Mutating a minibinder against a Rotaria ricin B lectin domain

The binder covers a surface of strands and loops, including both ends of the chain shown, on a ricin B lectin domain-containing protein from Rotaria. All structures and binding outcomes here are computed predictions, not measurements.

Target sequence: MNSYVLDIYNSSSAGPGTPVVVYPMKNRTSEDPSSQLWFFDQDGTIRNMATEMVIDIDSGIQESNLIVWPKNMGTTQQWQLDGLYILCPGANKVIDIEKSQTVSGAPVVAWPNHAGLNQQWNIVPKLR

Starting binder, 63 residues: LPAYLYDEDGNPRFFLLKVPDEGGDVEAEMEAFLRELYADDEEEFREARRIWREAYREMLRRR

Modelled complex:
Amino acid sequence: MNSYVLDIYNSSSAGPGTPVVVYPMKNRTSEDPSSQLWFFDQDGTIRNMATEMVIDIDSGIQESNLIVWPKNMGTTQQWQLDGLYILCPGANKVIDIEKSQTVSGAPVVAWPNHAGLNQQWNIVPKLR
Amino acid sequence: LPAYLYDEDGNPRFFLLKVPDEGGDVEAEMEAFLRELYADDEEEFREARRIWREAYREMLRRR
Repeated sequence: MNSYVLDIYNSSSAGPGTPVVVYPMKNRTSEDPSSQLWFFDQDGTIRNMATEMVIDIDSGIQESNLIVWPKNMGTTQQWQLDGLYILCPGANKVIDIEKSQTVSGAPVVAWPNHAGLNQQWNIVPKLR
Repeated sequence: LPAYLYDEDGNPRFFLLKVPDEGGDVEAEMEAFLRELYADDEEEFREARRIWREAYREMLRRR
């Protein structure tokens, strides 16, 4: 019930710039969770299984929204696990659920770390 | 970095799960969660628990 995970908006038609959101975990055998599954690649990127694009900080007005984007070697695509935080060192920002509103499709942003529970993530392996 | 990030045979894939909104026994809650998620395969449950515990305990050491 309370299992919200990182996902991408409207994954069946996702292209570059598709927003990263939170959504209820797809853990039933009848569901395809590929939009909610991520790889932590050795080059520092976080890659989406469904689209093969990586988490990036959008260069829009606030430079805070998270999107998936083709890998480009840029600093806005570089992430580190720092405890339960997922940090972009170049921006000094962590992955954050905007305004702590955990509802289906809530936007995810890069935001300064303030130790909020909305900035803390458990990485849960999907072995099969 | 924890071993689950650098698998030479391929990377494990992960959900990035939001931490619960209230305090409590995080390890007990995650163990129950993983036990339900891998209910039909005890070996996979133990491996998922091991991977998660390594990440969680690494976080505690960095505090």

Binder residues 13 to 19 form an extended segment, built around a short strand, that hydrogen-bonds to the target backbone. Two helices cover the adjoining surface. Each mutant is made from, and compared with, the best design so far, called the incumbent. Residues belong to the binder unless marked as the target's.

L37→Y, in the first helix, leaves predicted affinity about the same. Leucine rests on target N27, while tyrosine reaches target M1, M25, R28 and K126. The wider reach brings no clear benefit, so leucine stays.

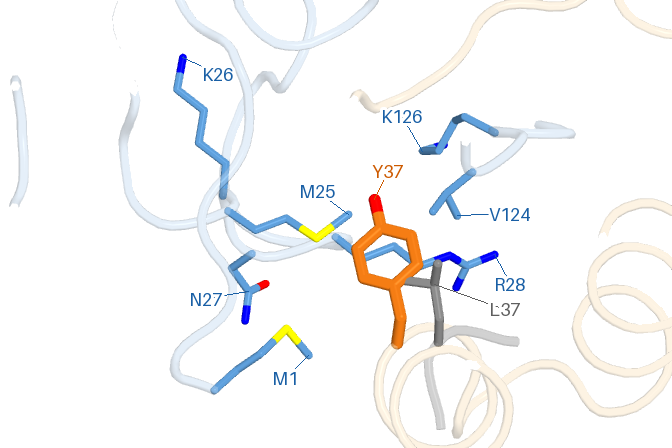
L37→Y, with the old side chain gray, the new one orange and target residues, including M1, M25, R28 and K126, blue. Dashes in these pictures mark polar contacts in a single prediction; the discussion ignores those that don't recur across predictions.

R13→K, in the loop before the strand, ranks level with the incumbent and is not kept. Lysine preserves the positive charge, the packing on target L37 and F39 and the backbone pairing with target K126, which may make it an adequate substitute.

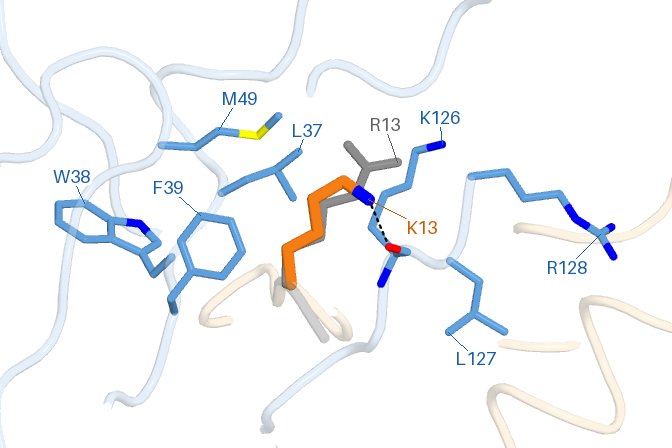
R13→K beside target L37, F39, M49 and K126.

With P12→L in the same loop, predicted affinity rises, and this mutant becomes the incumbent. Both residues only graze target F39, though F15 gains packing on target V124. Removing proline's backbone constraint may let the strand settle better.

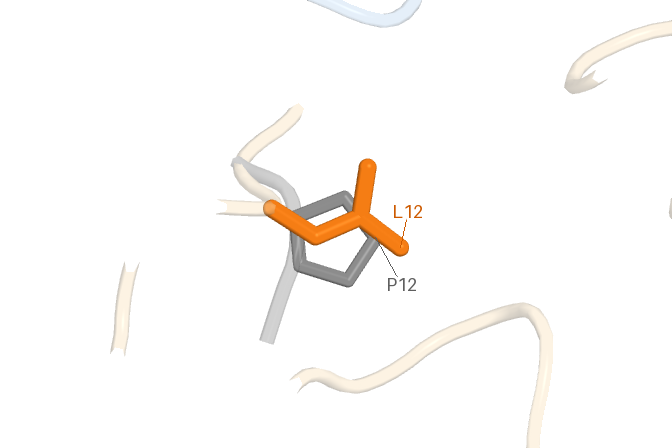
P12→L, with no target residue close enough to draw.

L37→K and A48→M together make the modelled interaction far weaker. Lysine puts a positive charge near target K126, while position 48, in the second helix, moves from target P125 to L127. Repulsion is a plausible cause, but neither mutation is tested alone.

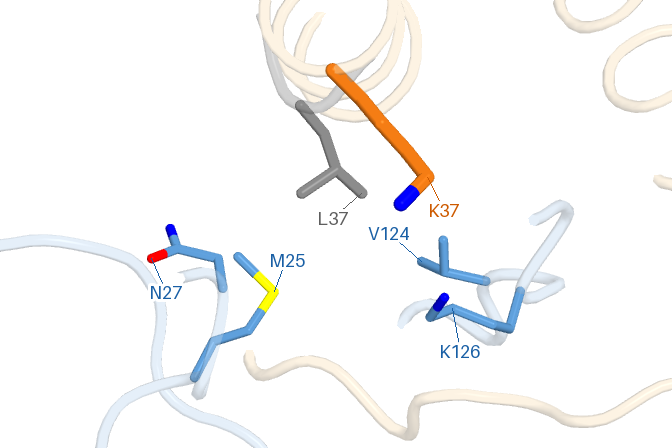
L37→K near target M25, N27, V124 and K126.

R63→N, at the binder's C terminus, makes little difference to predicted affinity. Arginine's salt bridge to target D82 disappears and asparagine finds no lasting partner, suggesting that the bridge contributes little. The incumbent keeps arginine.

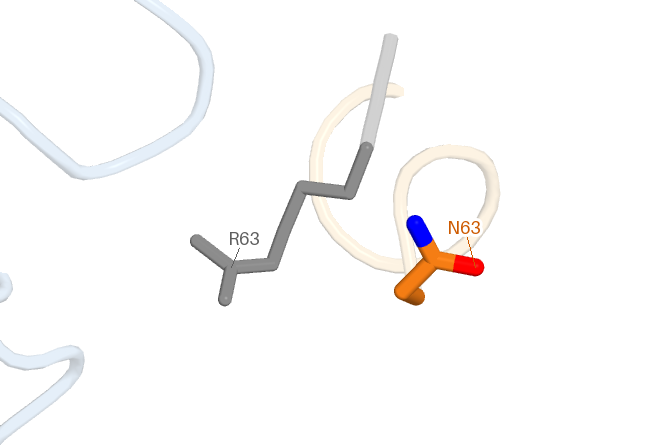
R63→N, with the old binder laid onto the new pose and no target residue in drawing range.

Predicted affinity increases with L16→N and M59→R, and both are carried forward. In the strand, asparagine keeps the backbone bond to target L6 and packs on target L6 and F40, but gives up leucine's contacts with target W38, I86 and I123. In the second helix, arginine retains methionine's packing on target L81 and G83 and adds a hydrogen bond to the latter's backbone. That bond may outweigh the lost packing, although the two effects cannot be separated.

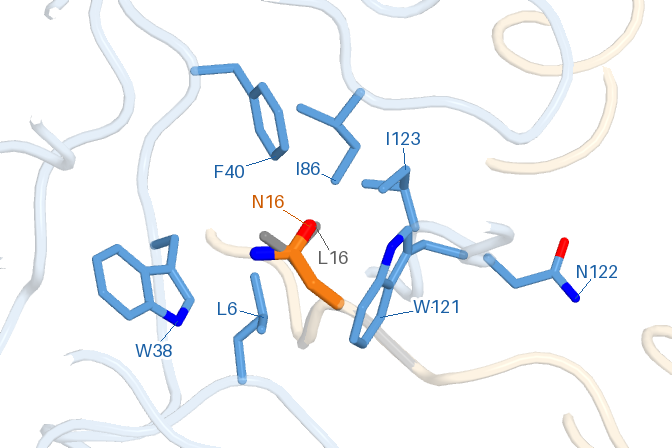
L16→N among target L6, W38, F40, I86 and I123.

K18→Q with A48→V ranks far worse. Lysine lies against target I97, T102, N118 and W121 and pairs its backbone with target Y4, whereas glutamine makes only glancing contact. Position 48 stays on target L127, but the binder shifts and R13 loses its backbone pairing with target K126. A loosened strand end could explain this, though valine may share the blame.

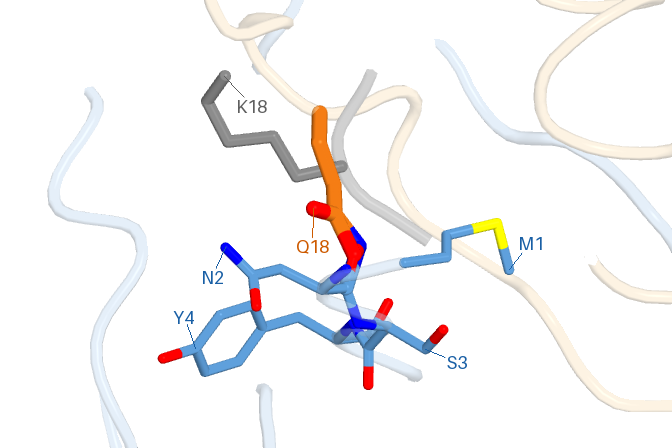
K18→Q near target M1, N2, S3 and Y4, with the old binder laid onto the new pose.

The pair L12→H and R13→D is expected to hurt. Histidine gains packing on target F39 and F40, but aspartate loses arginine's hold on target L37, F39, M49 and K126, bonding instead to the backbone of target L127. The pose moves and F14 loses its backbone bond to target W38, so the disruption seems to spread along the segment.

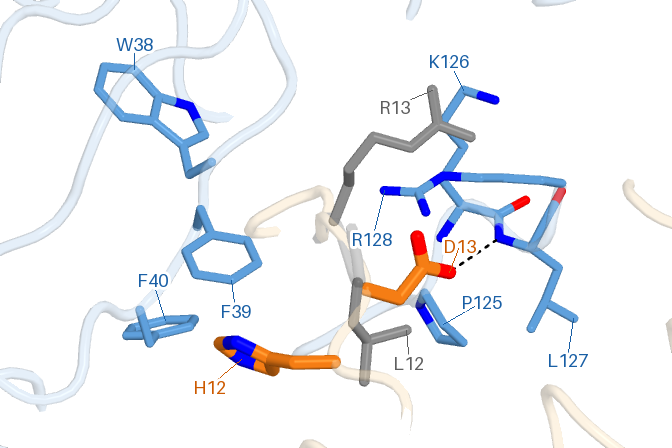
L12→H and R13→D beside target F39, F40, K126 and L127.

When R13→M is combined with R63→H, predicted affinity falls. Methionine keeps the packing and backbone pairing but lacks arginine's additional hydrogen bond to the backbone of target K126. Histidine trades the salt bridge for hydrogen bonds to target D82 and G83. Since that bridge seemed dispensable earlier, position 13 is the likelier, though unproven, cause.

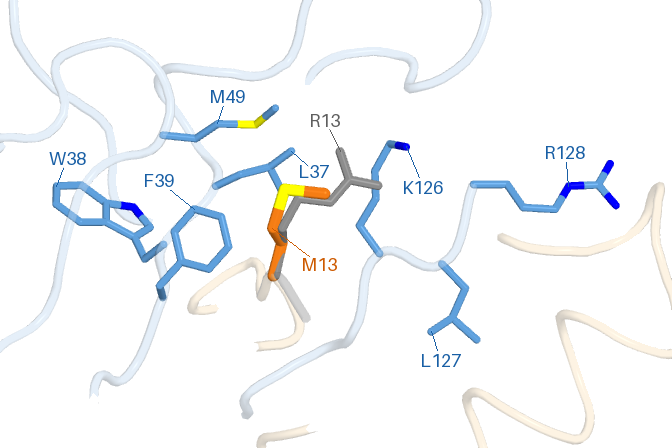
R13→M against target L37, F39, M49 and K126.

R13→K with L17→D lowers predicted affinity sharply, and the binder can no longer be placed reliably. In the incumbent, L17 packs on target S3, V5, N122 and V124. Lysine at 13 was tolerated earlier, which points to the cost of putting a charged aspartate against this partly nonpolar patch.

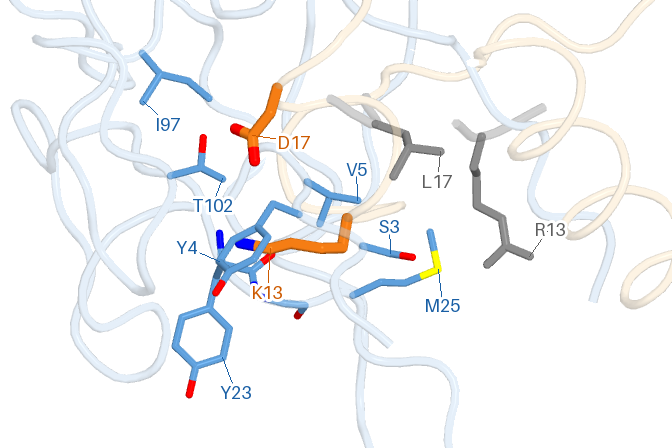
R13→K and L17→D laid onto the earlier pose, with target residues including S3, Y4, V5 and M25.

F33→A, in the first helix, makes the modelled interaction much weaker. The phenyl ring covers target M25 and V124, while alanine scarcely reaches the surface. F14 also loses contact with target V124 and P125, so the ring at 33 probably supports neighbouring contacts as well as its own.

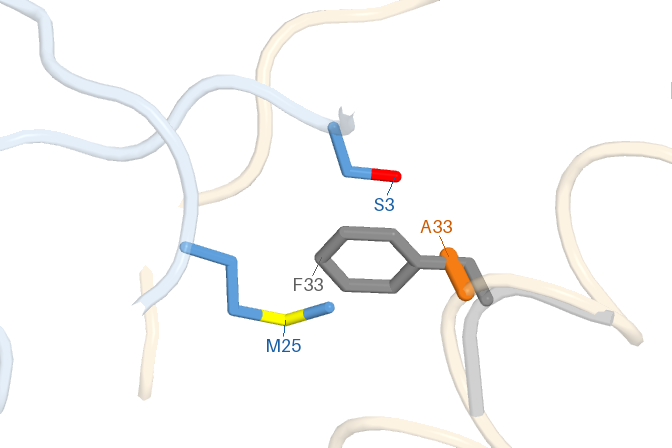
F33→A near target S3 and M25, with the old binder laid onto the new pose.

For N16→S plus E44→L, predicted affinity decreases. Serine keeps the backbone bond to target L6 but no longer reaches target F40. Leucine, in the second helix, adds target L127 to an existing contact with target R128. Thinner packing at the strand may be responsible, but either mutation could contribute.

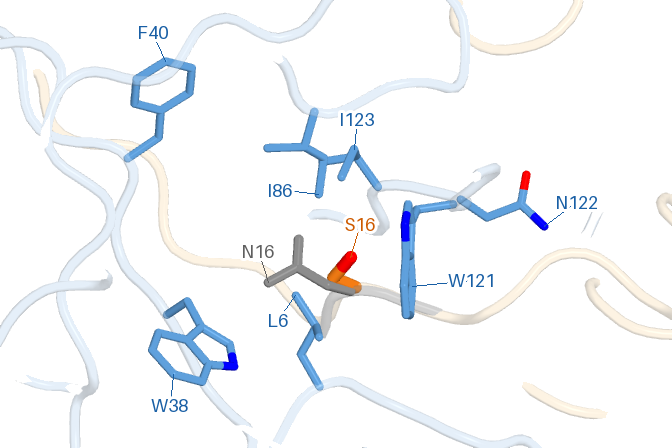
N16→S among target L6, W38, F40 and I123.

I51→Q, in the second helix, ranks far worse. Isoleucine sits on target P125, whereas glutamine makes no stable contact. The binder shifts, and R13 loses its backbone pairing with target K126. The proline ring appears to need a hydrophobic partner to hold this region in place.

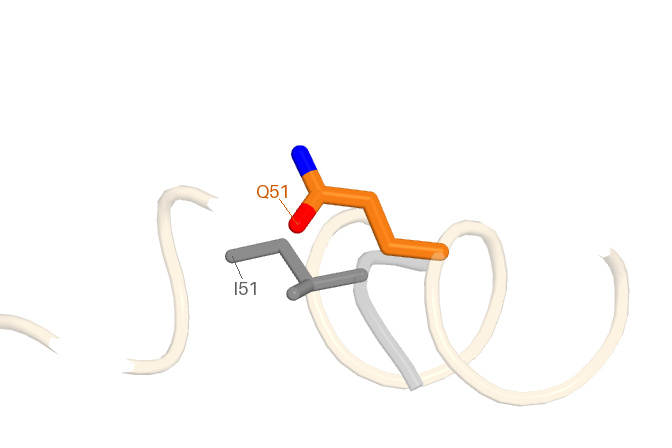
I51→Q, with the old binder laid onto the new pose and no target residue near enough to show.

The modelled interaction gets weaker with M30→Q in the first helix. Methionine packs against target N122, while the similarly sized but more polar glutamine only brushes it, and N16 slips off target F40. Nonpolar character seems to matter here even though the partner is polar.

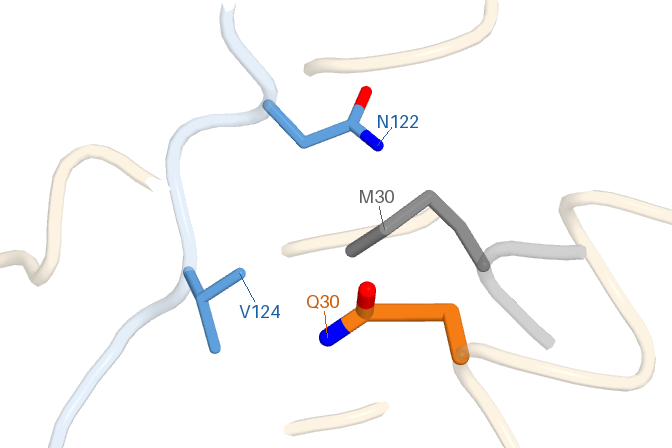
M30→Q beside target N122 and V124.

L34→W, also in the first helix, causes a large fall in predicted affinity and leaves no dependable pose. Leucine hardly meets target V124, so lost contacts do not explain the result. The bulky indole may crowd the interface or the binder's own core.

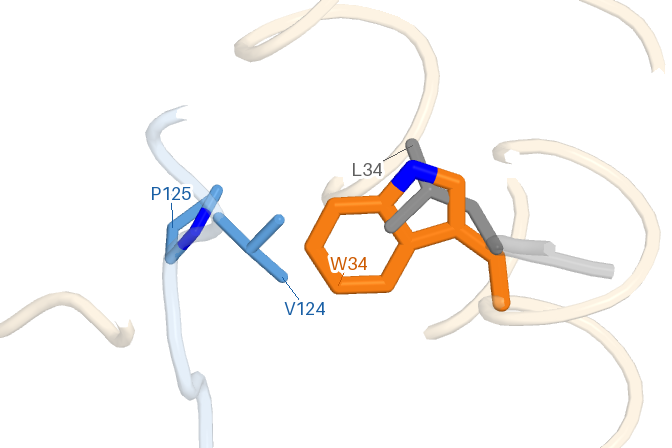
L34→W near target V124 and P125.

With N11→Y and L17→V, predicted affinity holds roughly steady, and neither is adopted. Tyrosine turns a marginal loop contact into packing on target F39, F40 and D41 and a hydrogen bond to the backbone of target Q42. Valine keeps the backbone pairing and the contacts with target V5 and V124, but loses packing on target S3 and N122. The effects may cancel, or both may be small.

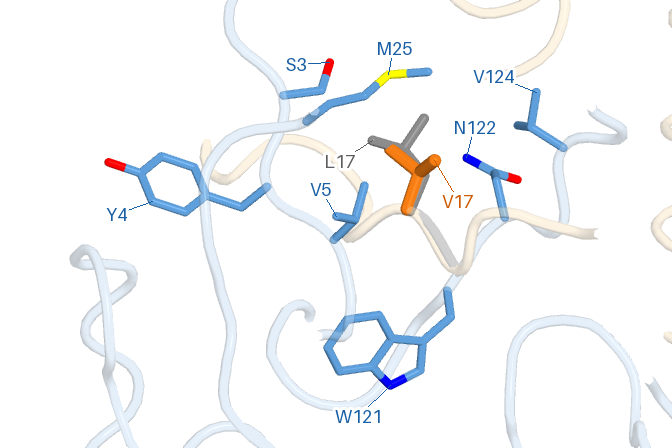
L17→V among target S3, V5, N122 and V124.

Y4→W, in the N-terminal loop, makes the modelled interaction stronger and gives a new incumbent. Tyrosine has no consistent contact, while the larger tryptophan reaches the hydrophobic target residues L81 and I123. The extended segment also slides by one residue. F14 takes over from R13 at target K126, F15 pairs with target W38, and N16 pairs with target V124. L17 enters the pocket of target L6, W38, F40, I86 and I123 that L16 originally filled. Both the tryptophan contact and the refilled pocket plausibly contribute.

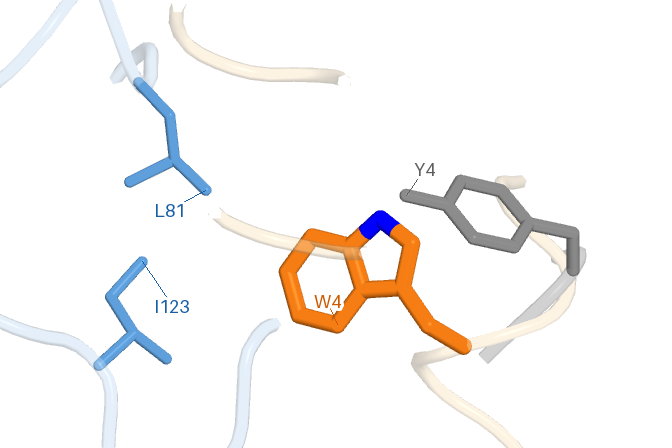
Y4→W against target L81 and I123, with the old binder laid onto the new pose.

L17→M is expected to hurt greatly. Methionine lies outside leucine's pocket, back at the earlier site on target S3, V5 and V124. R13 returns to its former contacts and W4 loses target L81. The new alignment seems to depend on leucine's branched shape as well as its hydrophobicity.

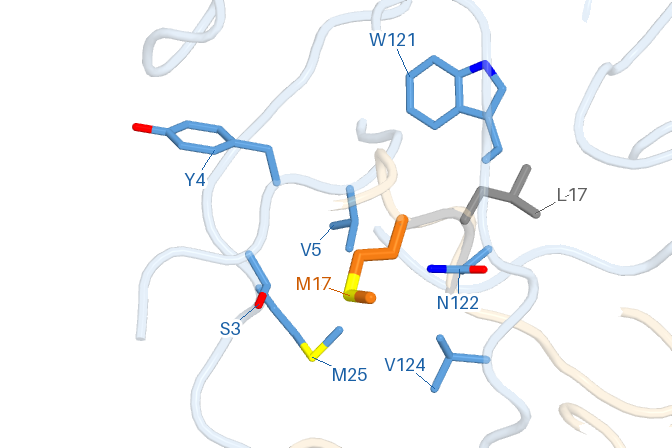
L17→M near target S3, V5, N122 and V124.

Predicted affinity falls steeply with L17→N, and the pose becomes too uncertain to read contacts from. A small polar amide is probably a poor replacement for leucine among target L6, W38, F40, I86 and I123. N16 was tolerated there in the earlier alignment, however, so pocket polarity is unlikely to be the whole explanation.

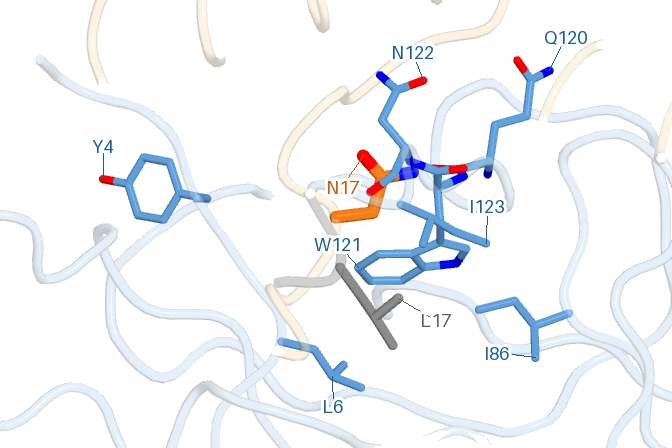
L17→N laid onto the earlier pose, near target L6, I86, W121 and I123.

The best design overall carries Y4→W, P12→L, L16→N and M59→R. It ranks far better than the start, and its interface is predicted with confidence.

Final binder: LPAWLYDEDGNLRFFNLKVPDEGGDVEAEMEAFLRELYADDEEEFREARRIWREAYRERLRRR

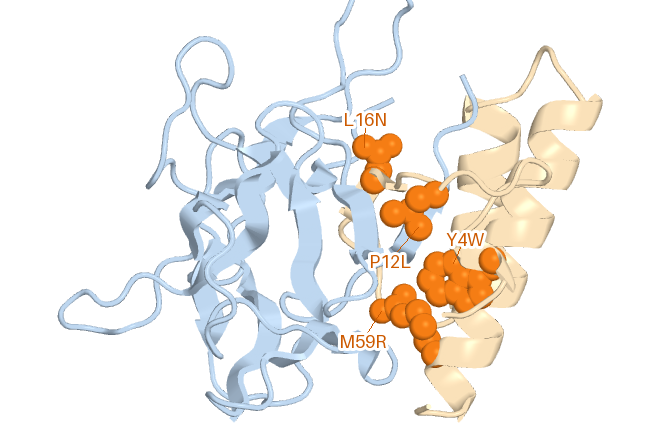
The final complex, with the target pale blue, the binder pale orange and the mutated side chains as orange spheres.

The predictions favor a binder whose residues 14 to 19 pair with the target backbone while presenting hydrophobic side chains. In the final alignment, this means aromatic rings at 14 and 15 against target F39 and F40 respectively, leucine at 17 in the pocket around target L6 and I86, and valine at 19 against target I97 and W121. Around the strand, they favor tryptophan at 4 on target L81 and I123, methionine at 30 on target N122, a large nonpolar ring at 33 on target M25 and V124, and isoleucine at 51 on target P125. Leucine is preferred to proline at 12. Asparagine at 16 and arginine at 59, both hydrogen-bonding to the target backbone, are supported as a pair.

The predictions argue against methionine or polar residues at 17, glutamine at 30 or 51, a small residue at 33 and added bulk at 34. Less certainly, because the evidence comes from double mutants, they discourage aspartate or methionine at 13, glutamine at 18 and a positive charge at 37 near target K126. Extra contacts at the edge, such as those from positions 37 and 63, appear to add little.